Q: The target is a HEPN domain-containing protein from Pseudomonas: MLLRTRSAIDECELHLNDSGAWNTEVESYLTQYILVILCADVQQTVYKLLDARISDSKSKDLGLKSFAYSMGVRCLRSFVKSELSKFLALFGDDVRESFNARLDDRVVTTYNNAVSKRHDVAHNSGVTTTFRELSDIYLSAVTILQAMDASLNRVGAGE

The starting nanobody, numbered sequentially, is: QVQLVESGGGLVQAGGSLRLSCTASGRYFRALNMAWFRQAPGKERDRVSAIAGAPADTWYHDSVKGRFTISRDNAKNTVYLQMNSLKPEDTAVYYCAASESLSARYEEDYDYWGQGTQVTVSS

Backbone model:
Amino acid sequence: MLLRTRSAIDECELHLNDSGAWNTEVESYLTQYILVILCADVQQTVYKLLDARISDSKSKDLGLKSFAYSMGVRCLRSFVKSELSKFLALFGDDVRESFNARLDDRVVTTYNNAVSKRHDVAHNSGVTTTFRELSDIYLSAVTILQAMDASLNRVGAGE
Amino acid sequence: QVQLVESGGGLVQAGGSLRLSCTASGRYFRALNMAWFRQAPGKERDRVSAIAGAPADTWYHDSVKGRFTISRDNAKNTVYLQMNSLKPEDTAVYYCAASESLSARYEEDYDYWGQGTQVTVSS
């Protein structure tokens, strides 16, 4: 899960080690690149979770399923934890509560900071994320997505 | 690439207990969904228990519910299977398996496999 992000972290880390480019502008550029990949991977994974949940519906109305997917995608303007939680409430308050109960504050803070920093690049506050933080950021994002999947499956679809 | 190494198998009398361990390589263990499979002679390899990466939700095959407990220690990159009240029908080679998929249920959903450890329960 988020395998494109993990591969990019591992490959860029090998490059930084081999080239000795730690603590240079190269490290900063690679870190920014990986944050962009992370955001794209998270978005695609959330869309896959939505599609899978809709496809698990017993309804045979393909038009309604296509509509539900399209509207779900349009509802997701941001991927910070609070917006994912609001989105999950559309499936029911019990789904949102299950999602929130599976997460701790450290994971949420780490995830939100990474997602917000990609959005806030235009603020010119500089990139404060270091390359060495990216593995924990990756694992925090995985935790968010696993919690989202578990909440959707535990309430509406069996294993 | 993840390497899995099982340990803790052996011979035990019926009613006895064993604890299996599986240690994974790499720093992304927390992202892995872990499972134990077993294969008795002449039978297909079946999933015995599973534990998700986060949240650490667990699953048990009906034949082991109440007797087996799966757990994980993310600091040690290790998953455990505590096997209590062992029966002769629990005799099998036990395999540790890992998946990077969000949903893993069947043998083909698991990307990484250990070598297996023999558990023999004498009557």

All structures and binding outcomes here are computed, not measured in an assay.

What does A56->F/D57->S do in the binder's CDR2?

A: Predicted binding is stronger, and this mutant becomes the current lead. A56 had no lasting contact, whereas F56 lies against the target's R102, T143, Q146 and A147 and hydrogen-bonds to R102 through its backbone. S57 gives up D57's salt bridge to R102. The ring's added surface may outweigh that loss, though neither substitution is tested alone.

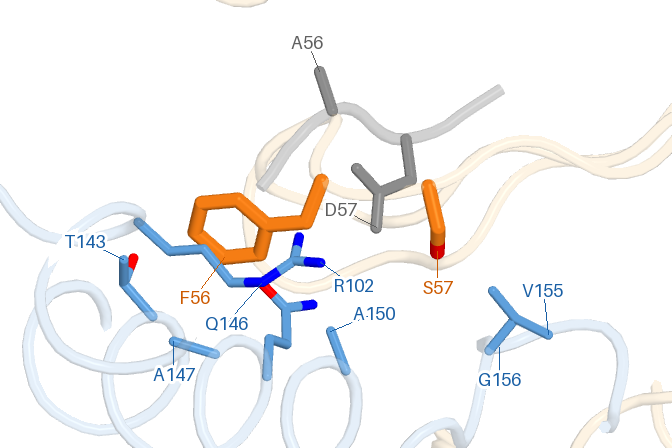
A56->F/D57->S near target R102, T143, Q146 and A147, with old side chains gray, new ones orange and target residues blue. Throughout, dashed lines are the polar contacts of just the one model drawn; the description keeps to bonds found in a majority of the models.

Q: What about Y28->F/F56->S, in CDR1 and CDR2?

A: Binding becomes far less likely, by the model, which cannot place the binder reliably. Y28 rested against the target's R6, S135, Y138 and L139 and hydrogen-bonded to D10 and S135. Phenylalanine lacks its hydroxyl, while serine removes the ring at 56, so either loss could matter.

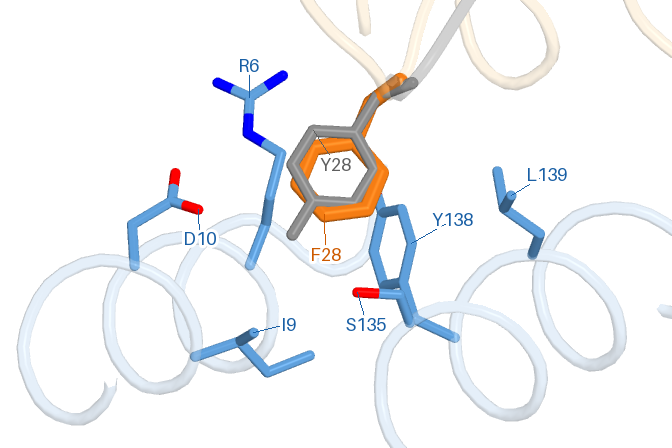
Y28->F among target R6, D10, S135, Y138 and L139.

Q: And Y28->D alone?

A: This is predicted to diminish binding sharply, leaving no dependable pose. Aspartate removes the ring and would put a negative charge near the target's D10, probably costing packing and adding repulsion.

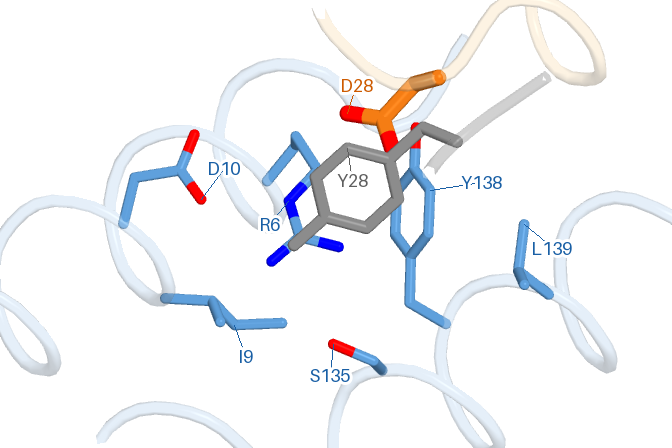
Y28->D beside target R6, D10 and Y138.

Q: How does A104->V in CDR3 fare?

A: Predicted binding is essentially unchanged, so the current lead stays. Neither side chain keeps contact with the target. The binder's S103 gains hydrogen bonds to target D149, while F56 loses its packing against target R102.

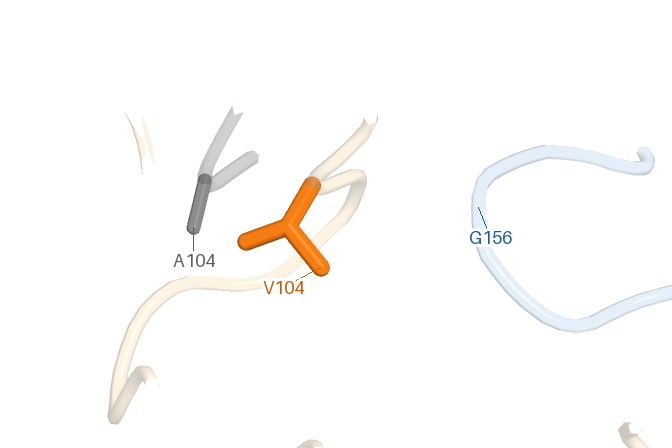
A104->V, shown with target G156.

Q: What happens with Y28->W?

A: The substitution is predicted to boost binding and is carried forward. Tryptophan retains tyrosine's packing partners and its hydrogen bond to target D10, loses the bond to S135, and reaches I9 as well. The broader ring plausibly fills this partly hydrophobic patch better while still offering a hydrogen-bond donor. Elsewhere, the binder's N33 and S57 gain hydrogen bonds to target Q146 and R102, respectively.

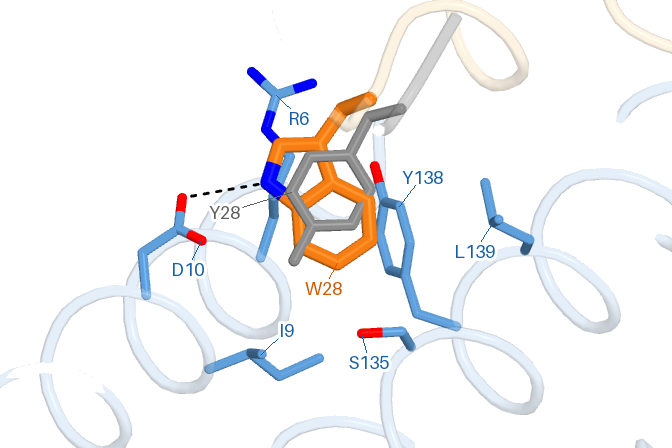
Y28->W with target R6, I9, D10, S135, Y138 and L139.

Q: What comes of W28->Y/P55->W?

A: Predicted binding is much weaker, and the binder's position becomes uncertain. P55 in CDR2 sat against target R102. This mutant differs from the previous lead, which also had tyrosine at 28, only by W55, so that substitution appears harmful. It may crowd the surface or loosen a loop that proline held in shape.

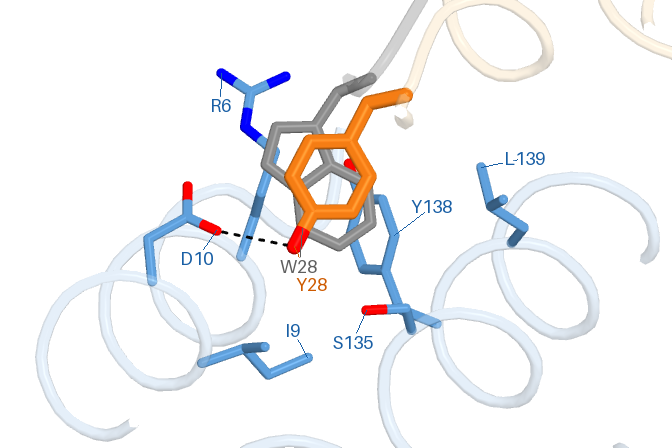
W28->Y beside target I9, D10 and Y138.

Q: Suppose all three loops change, with A31->W/G53->H/L102->H?

A: By the model, this mutant is far less likely to bind, and no reliable complex emerges. A31 lay against the target's Y138 and V142, G53 grazed Q146, and the binder's L102 nestled among M1, L49, L145, Q146 and D149. Enlarging small residues could cause clashes, and histidine may be too polar for leucine's site, but the effects cannot be separated.

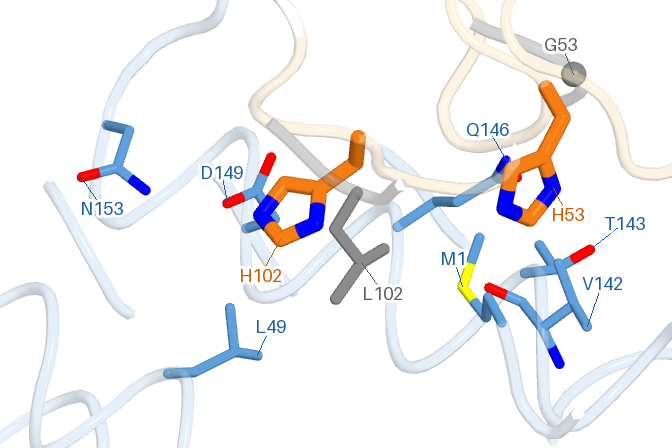
L102->H and G53->H overlaid on the earlier pose, with target M1, L49, Q146 and D149.

Q: What does W28->I/E100->Y give?

A: Much weaker predicted binding, without a trustworthy pose. Isoleucine has neither W28's flat ring nor its donor for target D10. In CDR3, E100 formed a salt bridge with target R6, touched L3 and bonded backbone to backbone with M1. Tyrosine removes that charge, though its share of the decline is unknown.

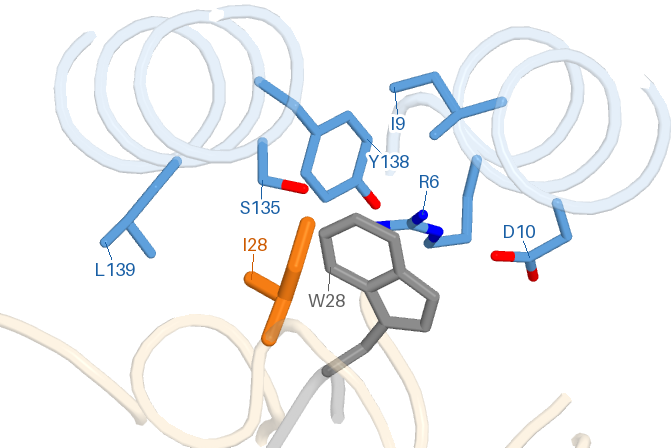
W28->I among target R6, I9, D10 and Y138.

Q: How about A52->T/G53->S/A104->P?

A: This mutant is more likely to bind, by the model, and takes over as the current lead. In CDR2, T52 now touches target Q146, and S53 turns glycine's glancing contact into a hydrogen bond with it, although the binder's A54 loses its backbone bond there. Small polar side chains seem suited to that glutamine's amide. P104 stays clear of the target and might stiffen CDR3, but no single substitution can take the credit.

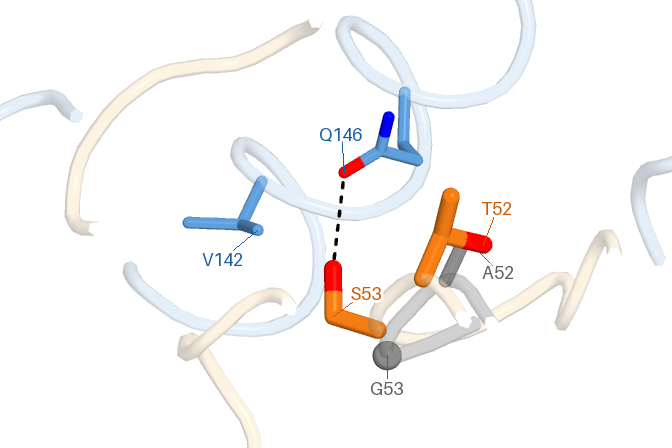
G53->S and A52->T with target V142 and Q146.

Q: What is the effect of W28->H?

A: Predicted binding falls steeply, and the model finds no convincing placement. W28 covered the target's R6, I9, D10, S135 and Y138. Histidine is aromatic and can donate a hydrogen bond, but it is smaller and more polar than tyrosine or tryptophan, suggesting that hydrophobic area and reach matter too.

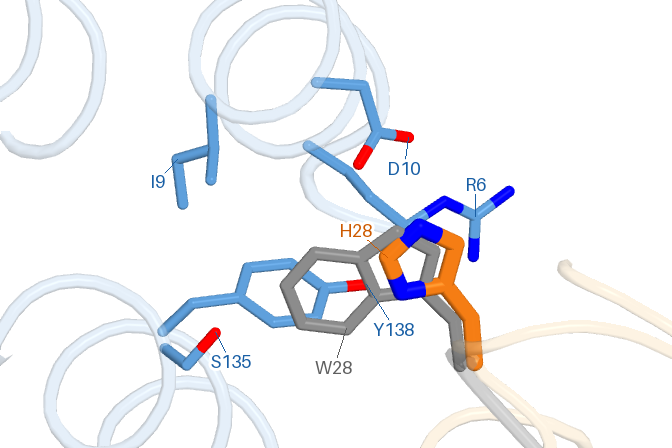
W28->H overlaid on the earlier pose, with target R6, I9, D10, S135 and Y138.

Q: And R27->N/W59->R, in CDR1 and CDR2?

A: Together they are predicted to diminish binding greatly. R27 made salt bridges with the target's D10 and E13 and a hydrogen bond to S135, all of which the shorter, neutral asparagine loses. R59 only brushes target G158, where tryptophan had rested. Contacts from the binder's A31, T52 and S57 also drop away. The lost charge pairing is a plausible cause, though it is not isolated.

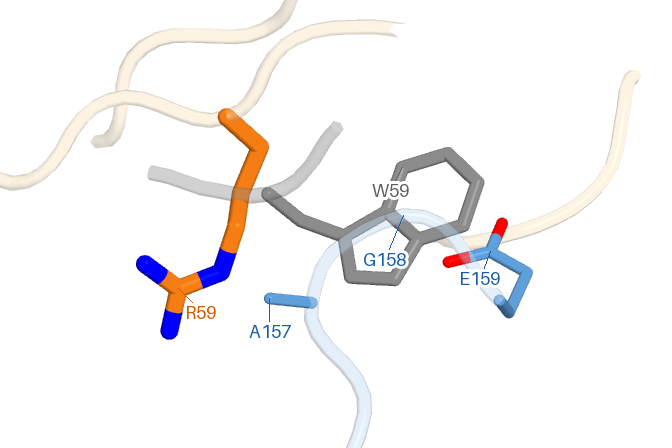
W59->R near target A157, G158 and E159.

Q: What does S103->T/R105->N do in CDR3?

A: Predicted binding is far weaker. S103 hydrogen-bonded to target D149, which threonine scarcely reaches, perhaps because its methyl group turns the hydroxyl away. N105 loses arginine's contact with target E159, and the binder's S57 loses its bond to target R102. These modest changes do not fully explain so large a decline.

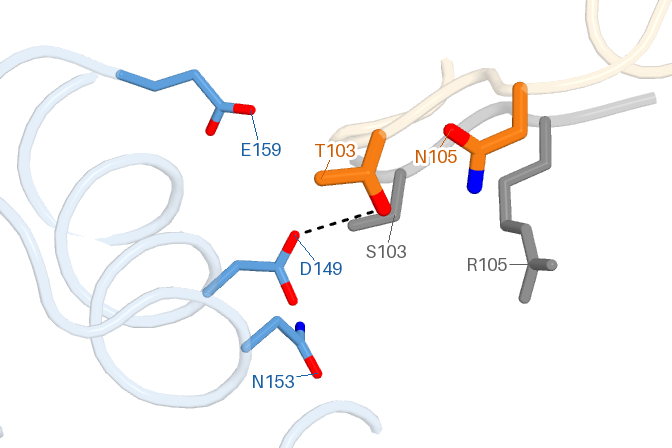
S103->T and R105->N with target D149, N153 and E159.

Q: What follows from W28->Y/S53->A/P55->G?

A: The model makes binding much less likely. Y28 keeps the hydrogen bond to target D10 but no longer packs against I9, D10 or S135. A53 bonds to target Q146 through its backbone, while G55 loses proline's contacts with R102, Q146 and A147. The binder's A54 and F56 gain contacts, but smaller side chains and a more flexible CDR2 may cost more than these return.

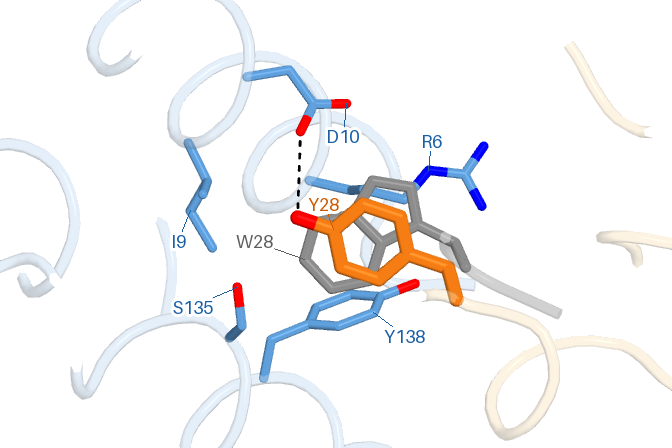
W28->Y with target R6, I9, D10, S135 and Y138.

Q: How does W28->F/P55->G/E100->T turn out?

A: Predicted binding is again far weaker, this time with no settled pose. Phenylalanine cannot donate a hydrogen bond to target D10, glycine lacks proline's packing surface, and threonine cannot form the salt bridge with target R6. Any of these could contribute.

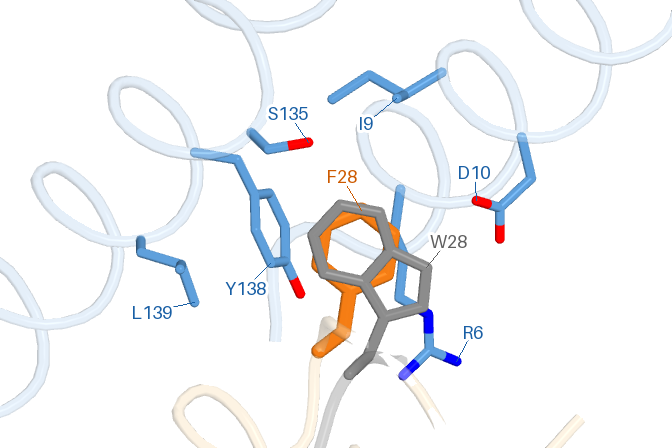
W28->F beside target R6, D10 and Y138.

Q: What about S57->D/E100->F?

A: The pair is predicted to boost binding and joins the current lead. D57 replaces serine's hydrogen bond to target R102 with salt bridges to R102 and R154, a good charge match. F100 keeps the backbone bond to target M1, loses the L3 contact, and lies against R6 instead of forming a salt bridge. Aromatic rings often sit well against arginine. Either substitution may drive the gain, but an acid at 100 appears dispensable.

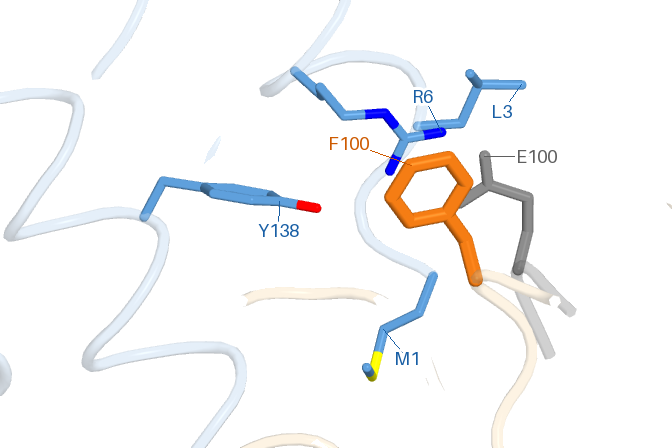
E100->F with target M1, L3, R6 and Y138.

Q: What happens in CDR1 with W28->N/A31->M?

A: Binding is much less likely, by the model, and the pose is unresolved. Asparagine can hydrogen-bond but offers little of tryptophan's surface. Methionine may be too long for the spot alanine occupied against target Y138 and V142, although the change at 28 could suffice.

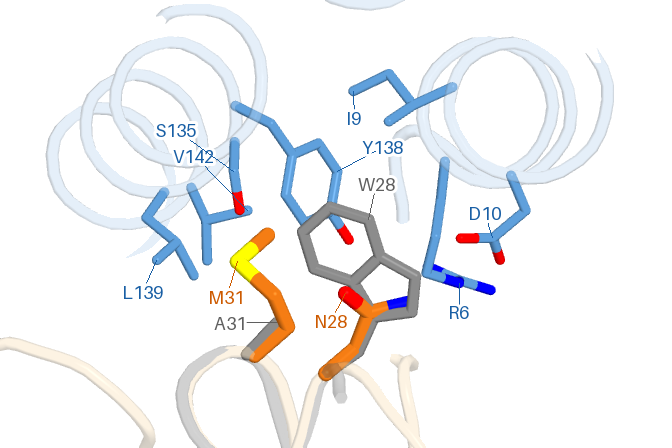
W28->N/A31->M overlaid on the earlier pose, with target I9, D10, Y138 and V142.

Q: And L102->W in CDR3?

A: Predicted binding is weaker. Tryptophan keeps leucine's contacts with the target's M1 and Q146, but exchanges L49 and D149 for T45 and L145. The bulky ring probably fits this site less well than a compact, branched side chain.

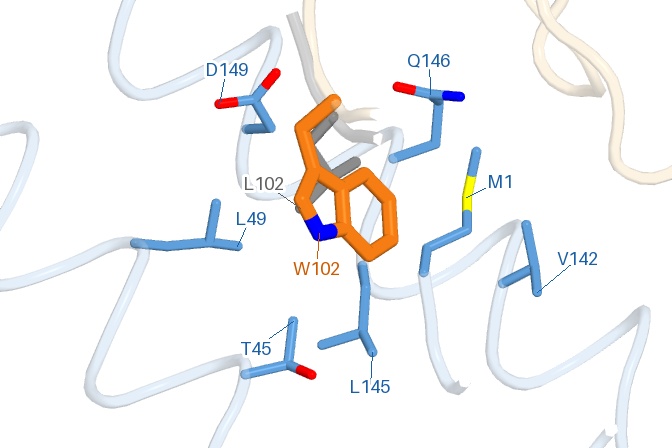
L102->W among target M1, T45, L49, L145, Q146 and D149.

Q: What does T52->S/S103->G do?

A: Predicted binding stays about level, and the current lead is kept. Residue 52 only skims target Q146 in either design. G103 loses serine's hydrogen bonds to target D149 and N153, and the binder's F100 loses its backbone bond to M1, while its L102 gains contact with target L145. The bonds from S103 therefore seem nonessential.

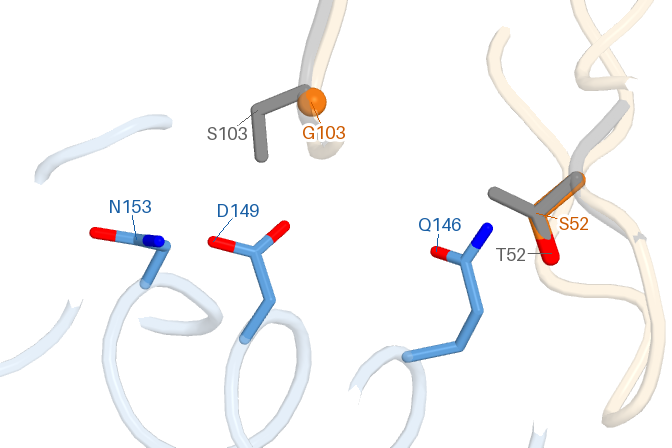
S103->G and T52->S with target Q146, D149 and N153.

Q: Which design comes out best overall?

A: The current lead, whose predicted binding is far stronger than the start's, with a confidently modelled interface. It carries Y28->W/A52->T/G53->S/A56->F/E100->F/A104->P, with position 57 back to aspartate. Its sequence is: QVQLVESGGGLVQAGGSLRLSCTASGRWFRALNMAWFRQAPGKERDRVSAITSAPFDTWYHDSVKGRFTISRDNAKNTVYLQMNSLKPEDTAVYYCAASFSLSPRYEEDYDYWGQGTQVTVSS

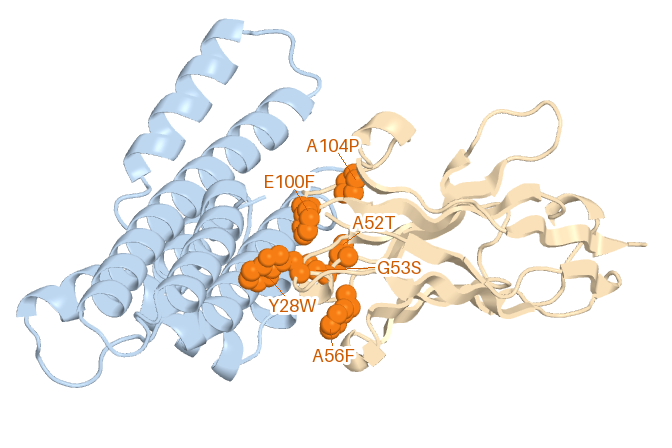
The final complex, with the target pale blue, the binder pale orange and side chains that differ from the start as orange spheres.

Q: What does this target want from a binder?

A: In CDR1, the predictions favor a large aromatic hydrogen-bond donor at 28, with tryptophan preferred to tyrosine, covering the target's R6, I9 and Y138 and bonding to D10. Beside it, they favor keeping R27 opposite target D10 and E13, and a small A31 against Y138 and V142.

In CDR2, the favored design has serine at 53, joining CDR1's N33 in bonding to target Q146, proline at 55 against R102, Q146 and A147, and aspartate at 57 pairing with R102 and R154. F56 remains but has no lasting contact in the final complex, so its role is uncertain.

In CDR3, the predictions favor leucine at 102 against target M1 and L49, and accommodate phenylalanine at 100 against R6. Positions 52 and 104 appear tolerant of modest changes.

The clearest things to avoid are aspartate or histidine at 28 and tryptophan at 55 or 102. The predictions also disfavor mutants that remove R27, put glycine at 55, enlarge A31 or pair T103 with N105, though that evidence comes only from combined substitutions.